# Shaping a minibinder for a fumarylacetoacetate hydrolase family protein

Our target was a fumarylacetoacetate hydrolase family protein from Enterobacterales. Its site offered a largely hydrophobic strand, with a charged helix and several loops nearby.

Here is the target: MFVRFPDSLTAHSAELCKPESSNEFDYEGELAVIMGKHASNVSCDNALQYVAGYSCFMDGSVRDMQYTWFTSGKNWQRTGAFGPWMVTRDEIENPQTLSINTWLNGQRVQHDSTQNMVRSVAELIAYISRFSPLNPGDVIITGSPGGVGKKRTPPLFMQEGDTIEVEISGIGRLSNRVAGLRMIESLHS

And here is the 67-residue starting binder: QAILTIELREEGKPPGILRLLIEPDSEVIKVASDDDYVIFRVDKDASGGPLDIRLRKGREIRFRIRR

Binder strand 5 ran along target W85 and M86, binder R56 and R59 met target D90 and E91, and binder strand 2 lay against target A52, T88 and P136. Keep in mind that every structure and binding effect here, however plausible, was computed rather than measured. We compared each variant with the parent, the best design up to that point, and all swaps were in the binder.

## 1. L8N+L51Y

Let's begin with two leucines: L8 rested on target T88, and L51 on target F82. The double swap was a poorer predicted binder. The model could not place it reliably, and we could not tell which swap was responsible.

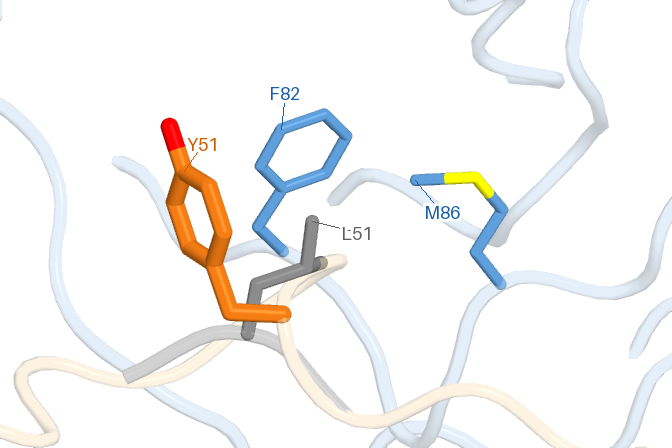
L51Y beside target F82 and M86, with the old side chain gray, the new one orange and target residues blue. Only one of the repeated predictions is pictured each time, with dashes for its possible hydrogen bonds; the description keeps to bonds found in a majority of the models.

## 2. L8S

Here only L8, the strand 1 partner of target T88, changed. Predicted binding was weaker. Serine made no lasting contact, and binder R19 lost its backbone hydrogen bond to target G36. Leucine's bulk may have both covered T88 and steadied strand 2.

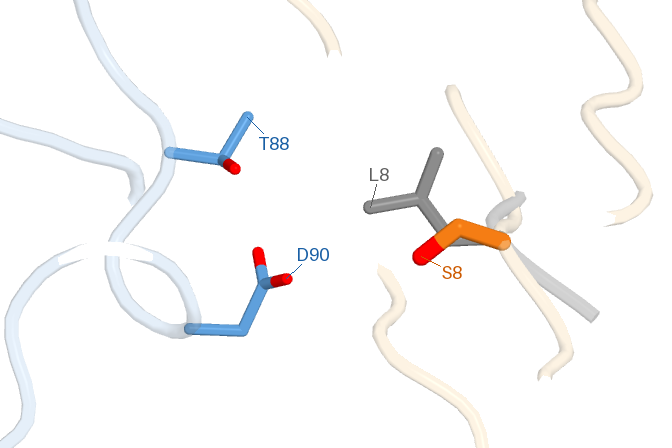
L8S near target T88 and D90.

## 3. L18F

On strand 2, L18 sat against target A52, T88 and R89. Phenylalanine left predicted binding about the same, so the parent stayed. The ring met the same residues, apparently gaining nothing from its size.

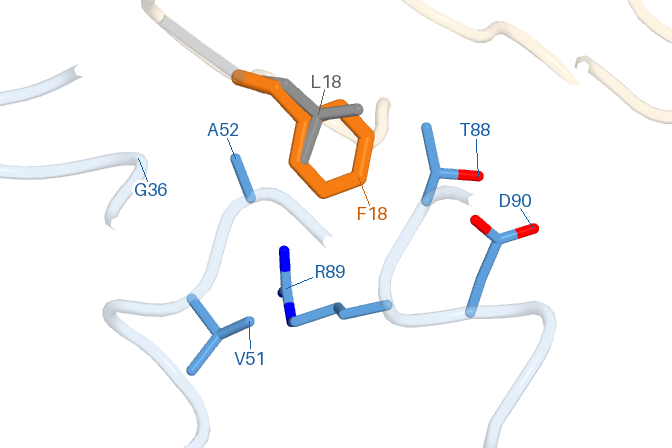
L18F among target A52, T88 and R89.

## 4. R54H

On strand 5, R54 lay across target W85 and V87, paired backbones with M86 and hydrogen-bonded to the backbone of G170. With histidine, the design was far less likely to bind, by the model. No dependable pose emerged, but perhaps the short, polar ring could not replace arginine's long packing surface.

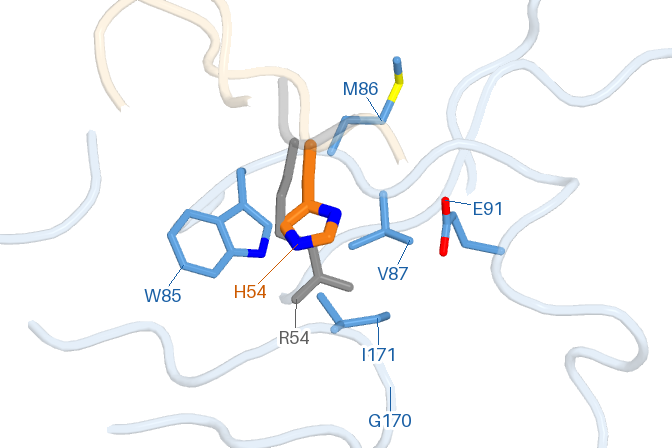
R54H with target W85, M86, V87 and G170.

## 5. G16V

G16, on strand 2, had no stable contact with the target. Valine made a far better predicted binder, which became the parent. It settled against target D90, although binder R54 lost touch with target V87. Valine probably helped by adding contact surface, and it also suits a strand better than flexible glycine does.

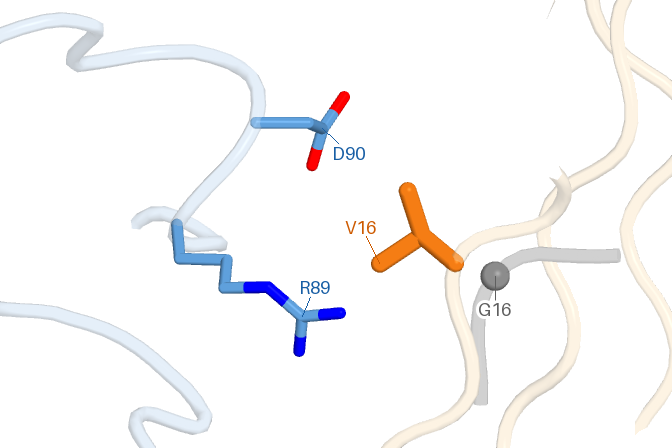
G16V beside target R89 and D90.

## 6. L51V

This swap shortened L51, which leaned on target F82 from strand 5. Predicted binding weakened. Valine only grazed the ring, suggesting that this position needed leucine's reach as well as its hydrophobicity.

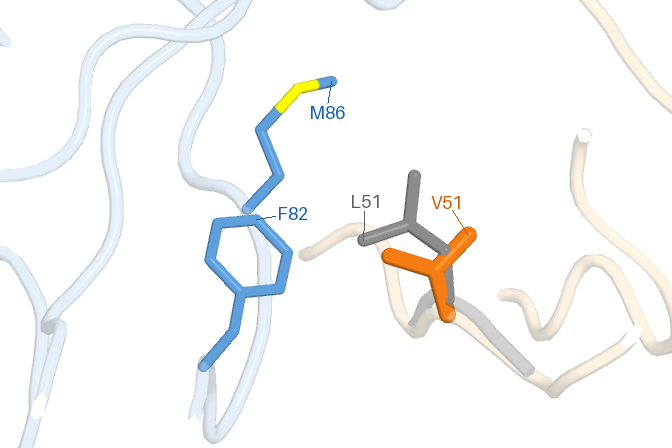
L51V near target F82 and M86.

## 7. S47I

Out in a loop, S47 just brushed target P6. With isoleucine, the model found binding about equally likely. The larger side chain only skimmed target P6, L9 and V139, presumably burying too little to matter.

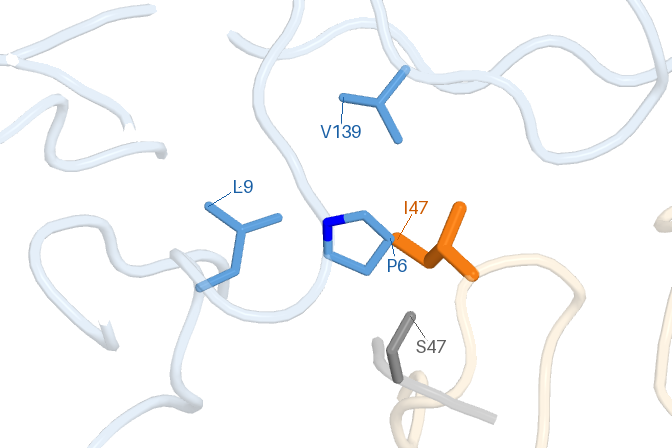
S47I near target P6, L9 and V139, with the old binder laid onto the new pose.

## 8. L18F+R19D

Now consider two neighbors. L18 touched target A52, T88 and R89, while R19 rested on target P136 and paired backbones with G36. This variant was more likely to bind, by the model, and both swaps were carried forward.

F18 now met target G36, A52, M86 and T88, D19 kept arginine's contacts, and binder L55 left target T88. Since L18F alone had been neutral, the charge reversal may have helped, or let the ring sit differently. But that earlier parent lacked V16, so neither swap could claim the credit.

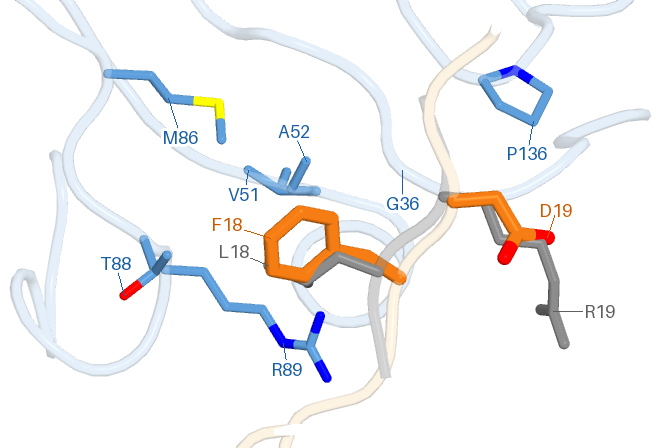
L18F+R19D with target G36, A52, M86, T88 and P136.

## 9. F18I

Isoleucine replaced the ring that touched target G36, A52, M86 and T88. Predicted binding hardly moved, and F18 stayed. I18 kept only A52 and T88, but binder L55 regained target T88, and binder R54 and R56 added hydrogen bonds to target I171 and E91, respectively. Those adjustments may have offset the smaller side chain.

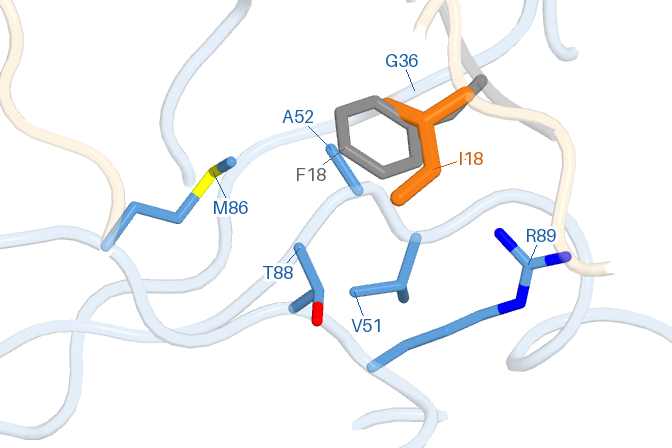
F18I among target G36, A52, M86 and T88.

## 10. R56D

R56, on strand 5, formed salt bridges with target D90 and E91. Aspartate made predicted binding far weaker. The model found no trustworthy arrangement, most likely because an acid facing two acids turned attraction into repulsion.

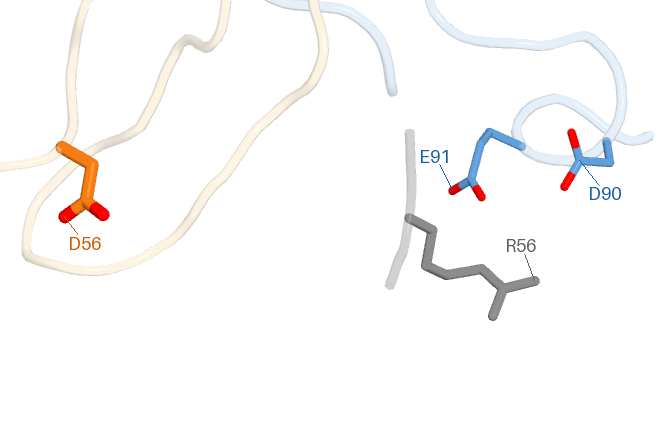
R56D by target D90 and E91, with the variant laid onto the parent's pose.

## 11. V16W

V16 by now lay against target R89 and D90. The tryptophan variant was a poorer predicted binder. Its ring also reached target A52 and T88, but binder L8 lost its hold on T88. The extra bulk probably crowded a useful neighbor.

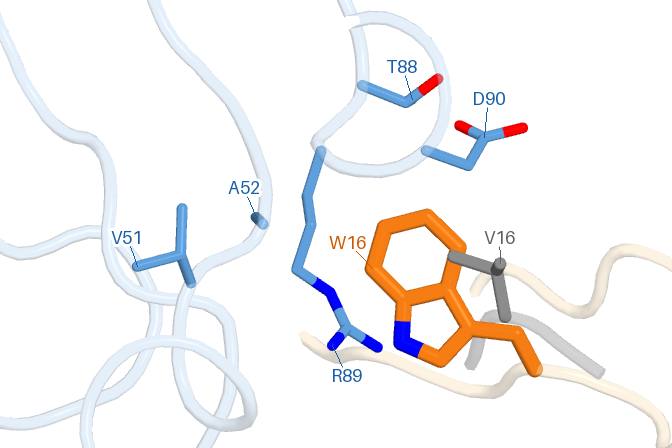
V16W with target A52, T88, R89 and D90.

## 12. V16A+D19L

These swaps changed V16, against target R89 and D90, and D19, which touched target P136 and bonded to G36. By the model, binding became far less likely.

A16 held no steady contact, while L19 kept aspartate's. Binder F18 shifted from target G36 and M86 to R89, and binder L55 regained target T88. Losing valine's packing was a plausible cause, given how glycine had fared, but removing the charge at 19 could also have mattered.

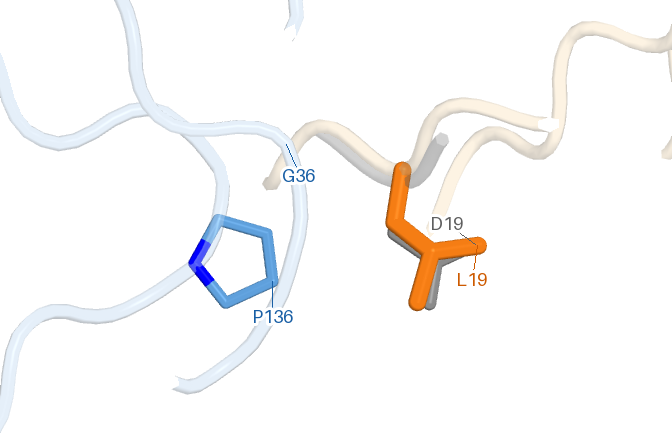
D19L beside target G36 and P136.

## 13. D45L

D45 sat in a loop, without a consistent partner on the target. With leucine, predicted binding was stronger, and this variant became the parent.

Leucine itself only grazed target G137, so look at what happened elsewhere. Binder L21 gained contact with target N135 and a backbone hydrogen bond to P136, and binder S47 bonded to the backbone of target G137. Removing the charge may have let this flank settle closer.

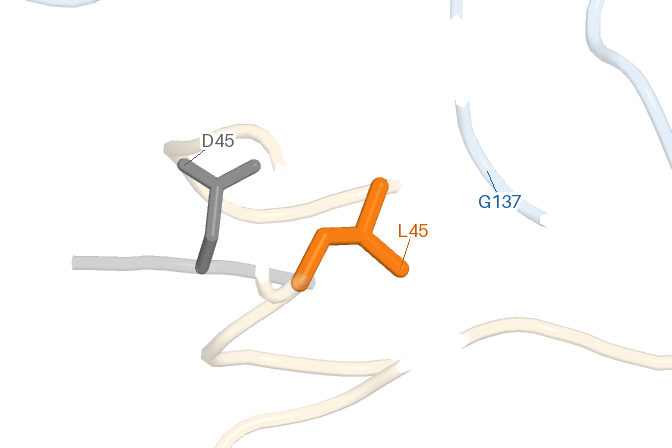
D45L near target G137.

## 14. S47I

This time, isoleucine replaced a serine that hydrogen-bonded to target G137. The result was an equivalent predicted binder, and serine stayed. I47 lightly touched target P6, G137, D138 and V139, so either the bond was worth little or those touches made up for it.

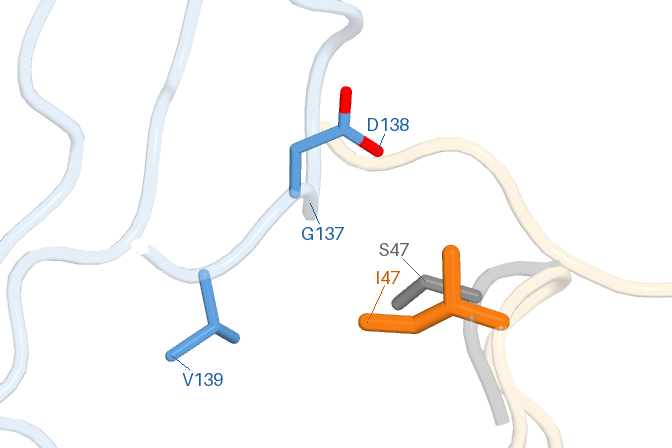
S47I beside target G137, D138 and V139.

## 15. L21Y

On strand 2, L21 lay on target N135 and P136 and paired backbones with the latter. Tyrosine brought no real change in predicted binding and was not kept. The same contacts persisted, as one might expect when the hydrogen bond belongs to the main chain.

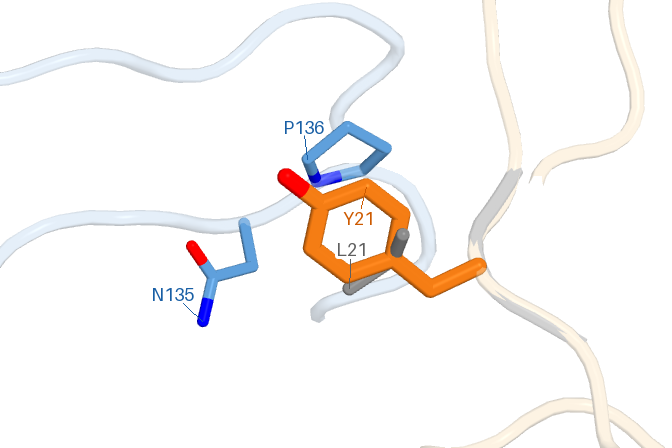
L21Y with target N135 and P136.

## 16. R54F

In this parent, R54 rested on target W85 and paired backbones with M86. The phenylalanine variant was about as likely to bind, by the model, so arginine remained. F54 preserved both contacts and added target V87. Positive charge therefore seemed dispensable here. Histidine may have suffered from being smaller and more polar, though it was tested in a different parent.

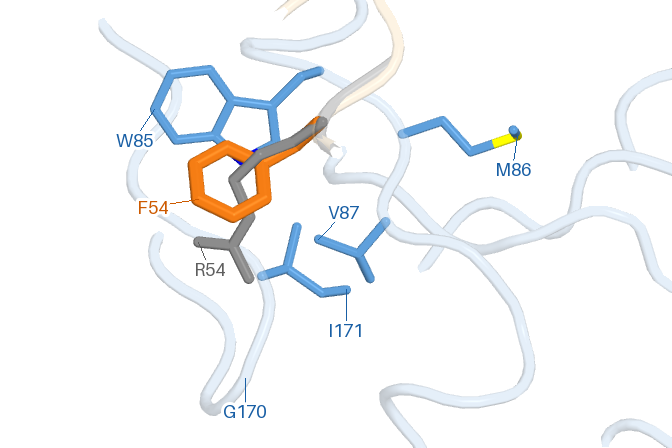
R54F with target W85, M86 and V87.

## 17. L21F

Phenylalanine took the place of L21 against target N135 and P136. Predicted binding held level, and the parent was retained. Both the packing and the backbone bond survived, suggesting that a ring, with or without a hydroxyl, offered nothing beyond leucine.

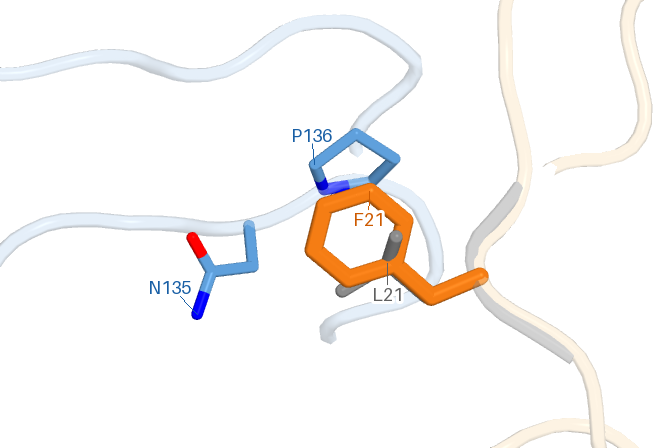
L21F beside target N135 and P136.

## What this target wanted

The best design carried G16V+L18F+R19D+D45L. It was a far better predicted binder than the start, with a confidently modelled interface.

Here is its sequence: QAILTIELREEGKPPVIFDLLIEPDSEVIKVASDDDYVIFRVDKLASGGPLDIRLRKGREIRFRIRR

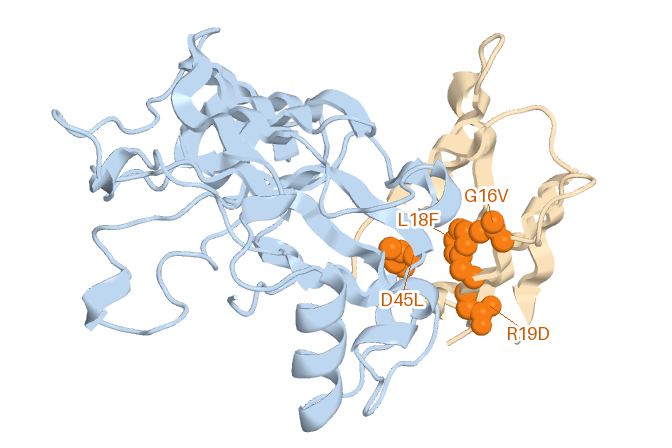
The final complex, with the target pale blue, the binder pale orange and side chains that differ from the start as orange spheres.

So what should you take away? The predictions favored an interface carried by binder strands 2 and 5, with backbone bonds from positions 19 and 21 to target G36 and P136, and from 52 and 54 to target M86. Arginine at 56 faced target D90 and E91, joined by binder R59, which was never varied.

Around that frame, they favored leucine at binder positions 8, 45 and 51, and compact valine at 16. Aspartate at 19 did well, though it was only tested in double swaps. Positions 18 and 21 accepted aliphatic or aromatic side chains, 54 took arginine or phenylalanine, and 47 took serine or isoleucine. The predictions argued against an acid at 56, histidine at 54, shorter side chains at 8 or 51, and either a tiny or a very bulky residue at 16.